The target is the immunity protein Imm6 from Clostridium: MNTQDIIDFLEDNDISEIEELKSDDESIILKLYYDFDQDETSAARAYANEESDVEEDSDEWYRDWYLAYLYDIAKDTLEEILEEMNEEFNTSSLLKIIPDNASSSEYMKFAAIVCSEEYEEDLEEELNDYV

The starting antibody Fv, with its heavy and light chains each numbered sequentially, is: VH: EVKLEESGGGLVQPGGSMKLSCAASGFTFSQGLVDWVRQSPEKGLEWVAEIKNKAGSAAIHYAESVKGRFTVSRDDSKSSVYLQMNSLRAEDTGIYYCSGRGYEYWGQGTLVTVSA VL: QVVLTQSPGIMSASPGEKVTITCSASSSVYTVYWFQQKPGTSPKLWIYSTSYLESGVPARFRGSGSGTSYSLTISRMEAEDAATYYCQQGYNFPPTFGGGTKLEIK

Co-folded model of the target and the binder:
């Protein structure tokens, strides 16, 4: 597995600001950002208003509907990119959100572990040290 | 590599004005929250202002101590954020930092001294 | 706004000593961030989301806490750990920082 090839692939898929949290011959752990655009945040607001019975901009509306929608967009998009990467480089990966000190409608942070297919360690256990 | 660099600090008299700049490389301000934070011996670290991107409704917020006197602006084409400071007071003296991604990135700071 | 009160304001520790720095919030917050600052430099993120070490932070550091009570612990003090440490919250607007704890090596 080549770390620079992984980073280049992610950058070619419009993932910028990649930070290597851990890098060795067996696995790498990366910090990634998903930056929302105005179409995505507008869609999340529409979803939360149309699908929930709760008051707009209340704590429940925001956390359980609005951010939940944005999380699904970010996670699904990043996982799709990682699946393509795994096919290209014969790797395995796992993605988890990194909690922030405030709710954010601008971006979400994720940690991703990437390793070769024959790597035998528990990916989730290893990744949890960084989220 | 992300770098933030503040500039524009210096000596100014009370009641004067000054404009600080924050330039970024390796980080796009159009994609994230930017904060201004200042540091003085008396008050330590003090949040001054924030500016969000368009996805965050381009919201701008100010600390009560500077509201009405300070104005934040951004120029995404220059990867820069600005802090216009008016009606400066002695208590505004300090090192001013810009910070990105929720205080994950900091510049080196620029010193503002407000003294007669 | 939330006031973060750090204790102690200044302390000294010998190499190998356990160090605990506390951060008390005037009202409940979900999490705090910790920053390390050495003289002549800007603050550096050290511990995020209460308990997770930023990249490059030695494993001897530990963060813990919830609600109104948070702490940063160094299991065995090293000379390079001498610095000022700040806690920070952004959950209750506006963002606020603690007054800092200056940690010196004996």
């Amino acid at each position: 597995m080549n770390t620079q090839d992984i980073i280049d692939f992610l950058e070619d898929n419009d993932i910028s600001e990649i930070e290597e949290l851990k890098s060795d011959d067996e696995s790498i752990i990366l910090k990634l950002y998903y930056d929302f655009d105005q179409d995505e945040t507008s869609a999340a607001r529409a979803y939360a208003n149309e699908e929930s019975d709760v008051e707009e901009d209340s704590d429940e509306w925001y956390r359980d509907w609005y951010l939940a929608y944005l999380y699904d967009i970010a996670k699904d998009t990043l996982e799709e990119i990682l699946e393509e990467m795994n096919e290209e480089f014969n790797t395995s990966s796992l993605l988890k959100i990194i909690p922030d000190n405030a709710s954010s409608s601008e971006y979400m942070k994720f940690a991703a572990i990437v390793c070769s297919e024959e790597y035998e360690e528990d990916l989730e256990e290893e990744l949890n040290d960084y989220v | 590599e992300v770098k933030l660099e503040e500039s524009g600090g210096g000596l100014v008299q009370p009641g004067g004005s000054m404009k600080l700049s924050c330039a970024a490389s390796g980080f796009t301000f159009s994609q994230g929250l930017v904060d201004w934070v200042r540091q003085s011996p008396e008050k330590g670290l003090e949040w001054v202002a924030e500016i969000k991107n368009k996805a965050g409704s381009a919201a701008i917020h100010y600390a009560e101590s500077v509201k009405g006197r300070f104005t934040v602006s951004r120029d995404d084409s220059k990867s820069s954020v600005y802090l216009q400071m008016n009606s400066l007071r002695a208590e505004d003296t300090g090192i001013y930092y810009c910070s990105g991604r929720g205080y994950e990135y900091w510049g080196q700071g620029t010193l503002v001294t407000v003294s007669a | 706004q939330v006031v973060l009160t750090q204790s102690p304001g200044i302390m000294s520790a010998s190499p190998g000593e356990k160090v605990t720095i506390t951060c008390s919030a005037s009202s409940s917050v979900y999490t705090v961030y910790w920053f390390q600052q050495k003289p002549g430099t800007s603050p550096k993120l050290w511990i995020y989301s209460t308990s997770y070490l930023e990249s490059g932070v030695p494993a001897r550091f530990r963060g813990s806490g919830s609600g109104t009570s948070y702490s940063l612990t160094i299991s065995r003090m090293e000379a390079e750990d001498a610095a000022t440490y700040y806690c920070q919250q952004g959950y209750n607007f506006p963002p606020t920082f603690g007054g800092g704890t200056k940690l010196e090596i004996k």

All structures and binding effects described here are predicted by computation, and none has been measured.

What does heavy R101→Q + light G90→F do to the starting design? The mutant ranks far worse. Heavy R101, in CDR-H3, forms salt bridges with target E17 and D35 and lies against target Y33 and Y107, while light G90, in CDR-L3, only grazes target N101. The mutant cannot be placed reliably on the target. Losing the positive charge could explain this, as could crowding by phenylalanine, and the two swaps cannot be separated. Neither is kept.

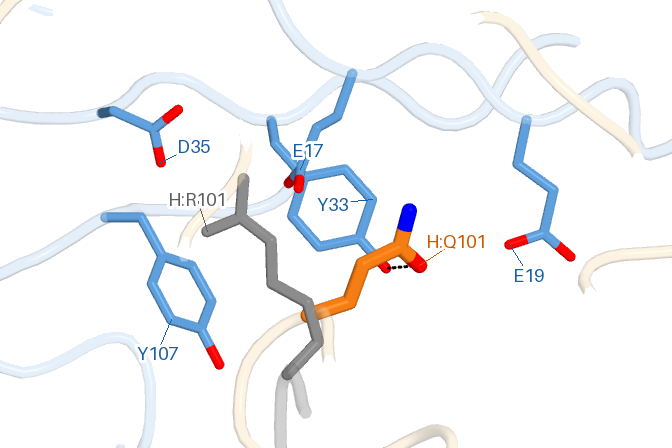
Heavy R101→Q is shown with target E17, E19, Y33, D35 and Y107, with the old side chain gray, the new one orange and target residues blue. Throughout, dashed lines are the polar contacts of just the one model drawn; only those that persist from model to model count as bonds in the text.

How does heavy L33→P + light G90→A compare with the start? It is predicted to stabilize the complex. In CDR-H1, leucine's backbone hydrogen bond to target E106 gives way to proline resting against target E106 and Y107. Alanine brings light position 90 into closer contact with target N101, although light Y48 loses a hydrogen bond to the backbone of target Y130. A snugger fit at either site may be responsible, and both swaps carry forward.

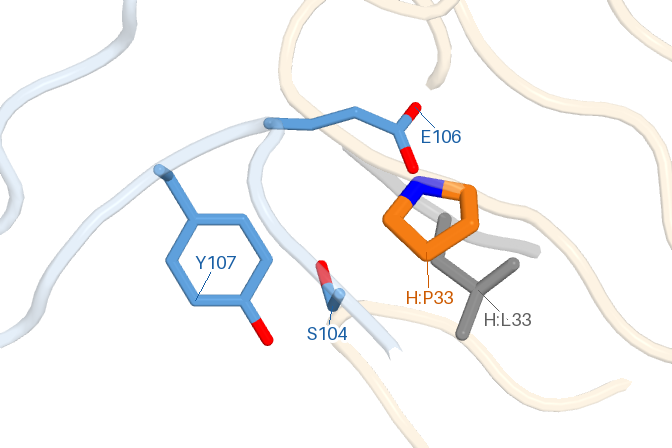
Heavy L33→P is shown with target S104, E106 and Y107.

What follows from heavy Y105→T in this new design? The swap is predicted to be severely damaging. This CDR-H3 tyrosine hydrogen-bonds to target E17, and with threonine no dependable binding pose emerges. Threonine also has a hydroxyl, but probably lacks the reach and the bulk that the ring supplies. Tyrosine stays.

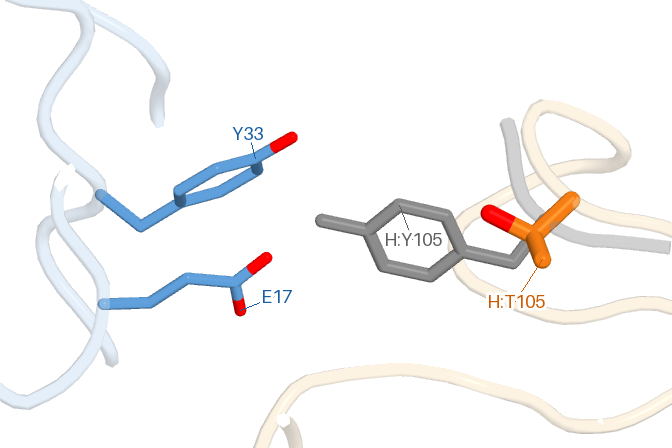
Heavy Y105→T is shown with target E17 and Y33.

How does heavy Q31→K + light Y91→W fare? The pair is expected to enhance affinity. In CDR-H1, glutamine simply touches target D35, whereas lysine forms a salt bridge with it and a hydrogen bond to target S16. In CDR-L3, tryptophan keeps tyrosine's contact with target R63, extends to target A102 and makes a backbone-to-backbone hydrogen bond with target N101. Heavy P33 loses touch with target Y107, and light E54 loses a salt bridge to target K31. Either the charge match or the broader ring could outweigh those losses, and both join the best design so far.

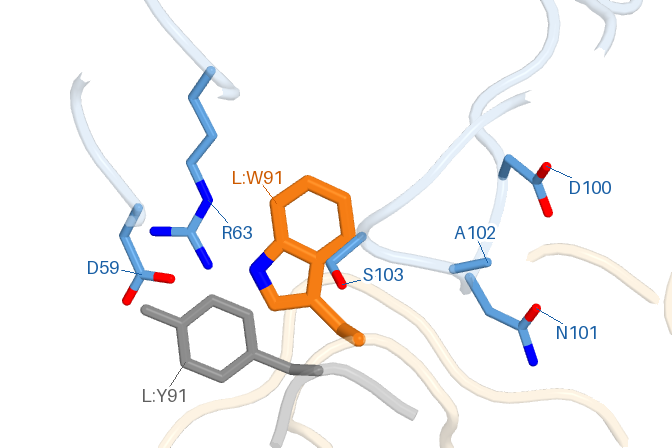
Light Y91→W is shown with target D59, R63, D100, N101, A102 and S103.

What is the effect of light Y33→F? It ranks worse than the best design so far. Both rings sit against target N101 from CDR-L1, but only tyrosine hydrogen-bonds to target K109. Since the swap removes just the hydroxyl, that polar link is the likely difference, and tyrosine is retained.

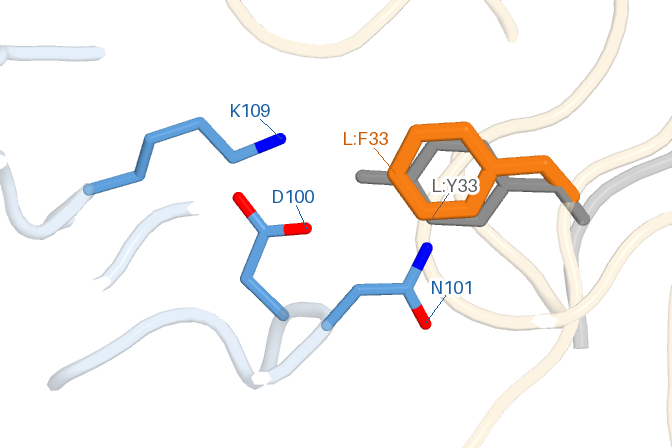
Light Y33→F is shown with target D100, N101 and K109.

And light W91→N? This swap is predicted to destabilize the complex. Tryptophan covers target R63 and A102 and bonds through its backbone to target N101, while asparagine holds no lasting contact. Light Y30 also parts from target P99. A small polar group seems unable to replace a broad ring here, so tryptophan remains.

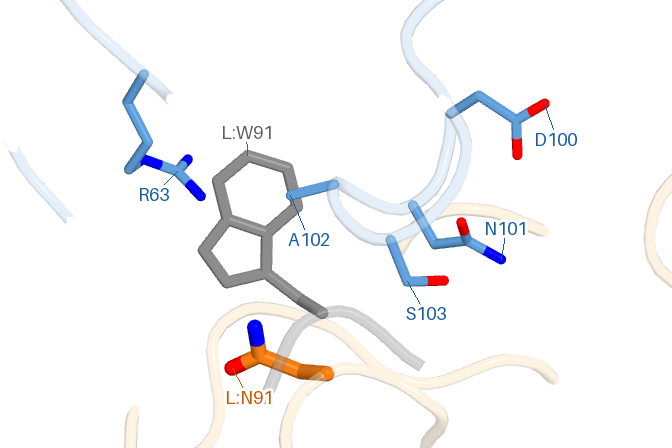
Light W91→N is shown with target R63, D100, N101, A102 and S103.

What happens with heavy A55→T? A large drop in affinity is expected. The alanine, in CDR-H2, nestles against target D37 and makes a backbone hydrogen bond to T41 in a target helix. The threonine mutant has no trustworthy pose to inspect. Its branched side chain may disturb the loop's shape or close approach, but the contacts cannot confirm this. Alanine is kept.

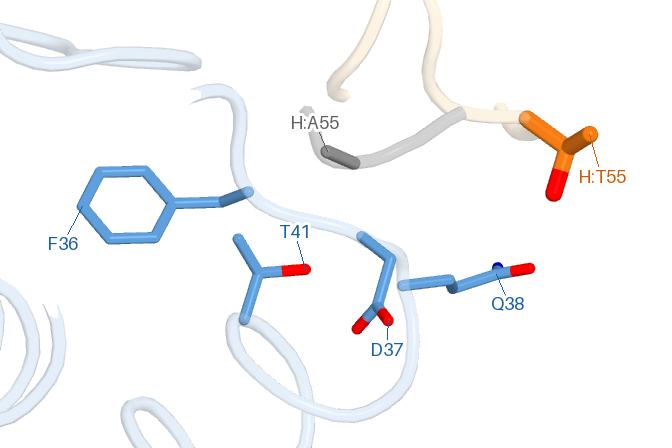
Heavy A55→T, laid onto the earlier design's pose, is shown with target F36, D37, Q38 and T41.

Where does light S49→M leave the design? It ranks worse. Serine, in CDR-L2, touches target P99 and hydrogen-bonds to its backbone. Methionine spreads over target P99, D100 and N101 but gives up that bond. Light S55 gains a hydrogen bond to target E19, yet light Y33 loses its bond to target K109, and light Y30 and Y52 slip off target P99 and I98 respectively. The larger side chain appears to unsettle its neighbours, and it is not adopted.

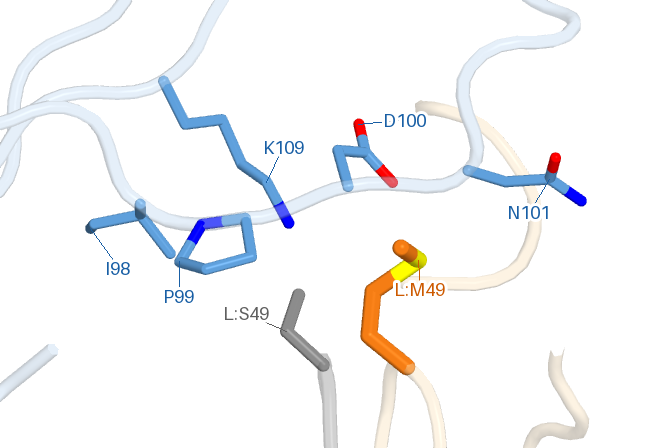
Light S49→M is shown with target I98, P99, D100, N101 and K109.

What comes of heavy K31→D + heavy R101→D? The predicted destabilization is large. Both original residues form salt bridges with target D35, and the arginine also pairs with target E17 and engages target Y33 and Y107. No convincing complex is modelled for the mutant. Aspartates facing this acidic patch would probably be repelled, though neither swap's share is isolated. Both basic residues stay.

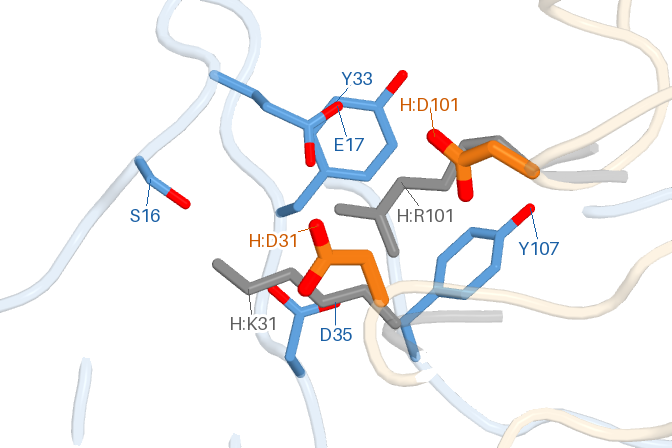
Heavy K31→D + heavy R101→D, laid onto the earlier design's pose, is shown with target S16, E17, Y33, D35 and Y107.

How does light T31→I turn out? It is predicted to be advantageous. At this CDR-L1 position, threonine contacts target N101, while isoleucine leans on target D100. Light A90 and W91 gain backbone hydrogen bonds to target N101, and light Y33 stops resting against it. The larger nonpolar side chain may seat this target loop more favorably against CDR-L3. The mutant becomes the best design so far.

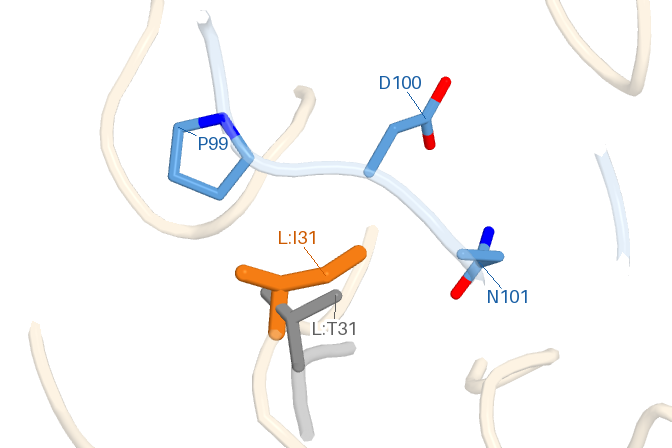
Light T31→I is shown with target P99, D100 and N101.

What does light S49→T change? It is expected to reduce affinity. Threonine preserves serine's hydrogen bond to the backbone of target P99 and presses against that proline, but framework residue light Y48 loses contact with target K31. Together with the methionine mutant, this suggests that the bond alone is insufficient and that extra bulk is unwelcome. Serine is retained.

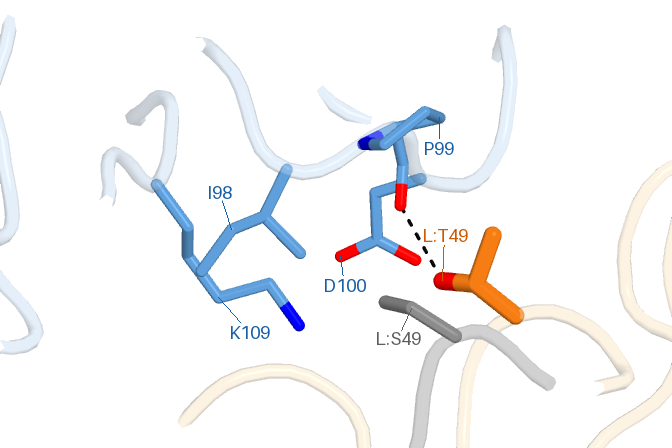
Light S49→T is shown with target I98, P99, D100 and K109.

What about light Y52→F? The swap is predicted to be tolerated, with little change in rank. Either ring lies against target I98 and V131 from CDR-L2, so the hydroxyl seems dispensable on this hydrophobic patch. Elsewhere, heavy E104 no longer rests on target Y33, light Y48 leaves target I98, and light W91 loses a backbone hydrogen bond to target R63, all without evident cost. With no gain, tyrosine stays.

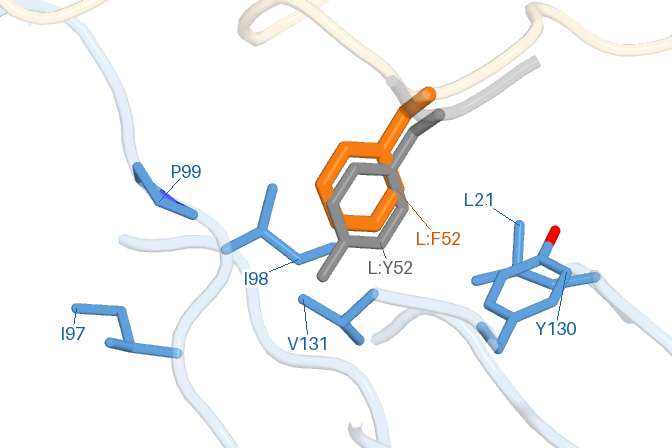
Light Y52→F is shown with target L21, I97, I98, P99, Y130 and V131.

How does the design respond to heavy G32→I + heavy K52→N? It ranks much worse. The CDR-H1 glycine just brushes target E106 and Y107, while the CDR-H2 lysine runs alongside target E106 and hydrogen-bonds to the backbone of target S103. The mutant's placement is too uncertain to read contacts from. Isoleucine may crowd its loop, or asparagine may be too short to stand in for lysine. Both swaps are dropped.

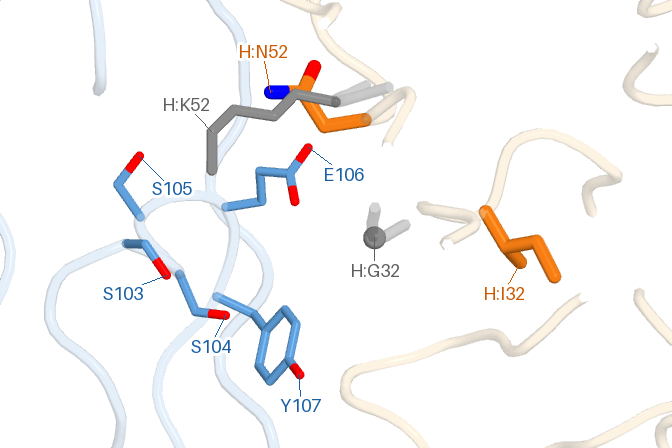
Heavy G32→I + heavy K52→N, laid onto the earlier design's pose, is shown with target S103, S104, S105, E106 and Y107.

What results from light W91→Y, which restores the starting residue? Predicted affinity is essentially unchanged. Tyrosine keeps the backbone hydrogen bonds to target R63 and N101 and still lies against R63, but lacks tryptophan's further packing with target N101 and A102. Given the asparagine result, an aromatic ring seems to matter more than which ring it is. This hints that heavy Q31→K drove the earlier paired gain, although light position 31 has changed since. Tryptophan is kept.

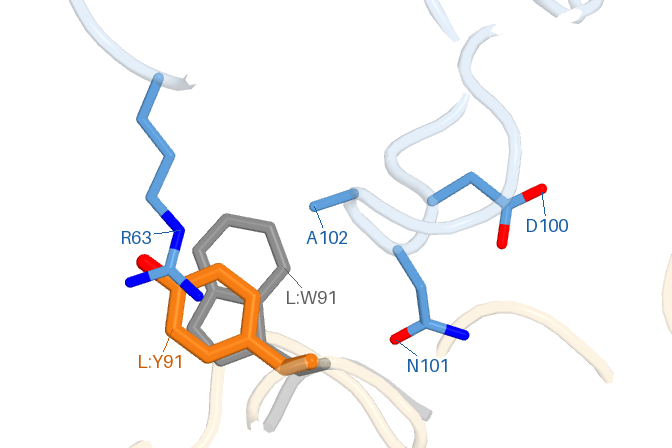
Light W91→Y is shown with target R63, D100, N101 and A102.

What is the outcome of heavy A55→F + light Y33→W? The pair is predicted to be highly damaging. Phenylalanine keeps alanine's contacts with target D37 and T41 and also reaches target Q38. Tryptophan forfeits tyrosine's hydrogen bonds to target D100 and K109 and only skims that region. Light I31 gains contact with target P99, but heavy Y105 loses its bond to target E17 and light W91 its bond to target N101. Each position has already fared poorly with a different lone swap, so either could contribute. Neither swap is kept.

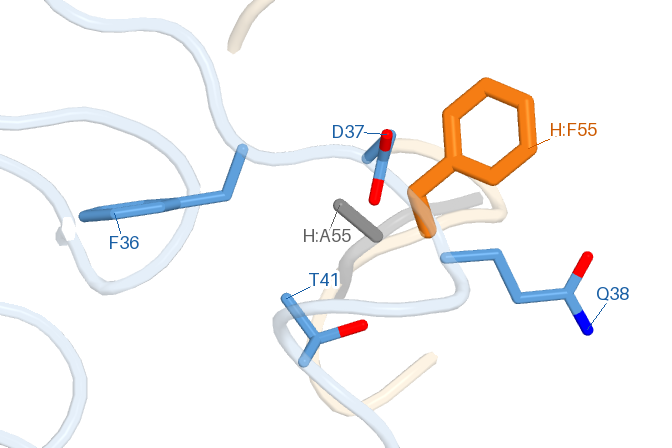
Heavy A55→F is shown with target F36, D37, Q38 and T41.

The best design overall carries heavy Q31→K + heavy L33→P + light T31→I + light G90→A + light Y91→W. It ranks far better than the start and has a confidently modelled interface.

Its sequence is: VH: EVKLEESGGGLVQPGGSMKLSCAASGFTFSKGPVDWVRQSPEKGLEWVAEIKNKAGSAAIHYAESVKGRFTVSRDDSKSSVYLQMNSLRAEDTGIYYCSGRGYEYWGQGTLVTVSA VL: QVVLTQSPGIMSASPGEKVTITCSASSSVYIVYWFQQKPGTSPKLWIYSTSYLESGVPARFRGSGSGTSYSLTISRMEAEDAATYYCQQAWNFPPTFGGGTKLEIK

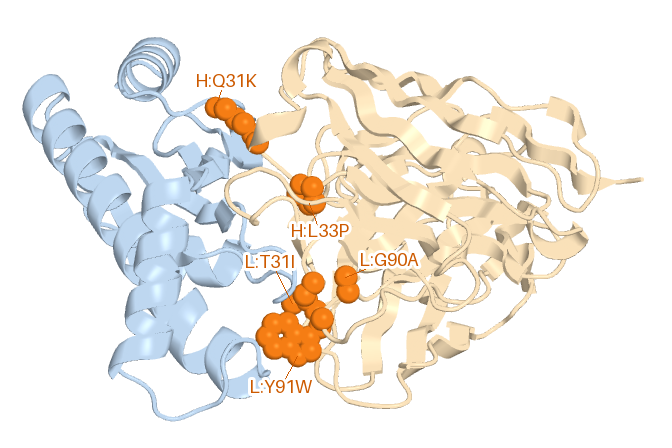
The whole final complex is shown with the target pale blue, the binder pale orange and the side chains that differ from the start as orange spheres.

What, then, does Imm6 want from a binder? At target E17 and D35, the predictions favor long basic side chains at heavy 31 and 101, supported by tyrosine at heavy 105. Opposite charges also meet where heavy E104 pairs with target K31 and K109, though that position is untested. Near target E106, the best design uses heavy P33, K52 and N53, with a small alanine at heavy 55 beside target D37 and T41.

Along the target loop from I98 to A102, the predictions favor isoleucine at light 31, tyrosine with its hydroxyl at light 33 and a compact serine at light 49. Alanine suits light 90, though it is tested only in a pair. Aromatic rings fit at light 91, against target R63, and at light 52, against target I98 and V131, with some freedom in the choice of ring.

The predictions argue against enlarging light 49 or heavy 55, removing the light 33 hydroxyl, and replacing the rings at heavy 105 or light 91 with small polar groups. On the evidence of paired swaps, they also disfavor neutralizing or reversing the charges that face the acidic patch, adding bulk at light 90 or heavy 32, and shortening heavy K52.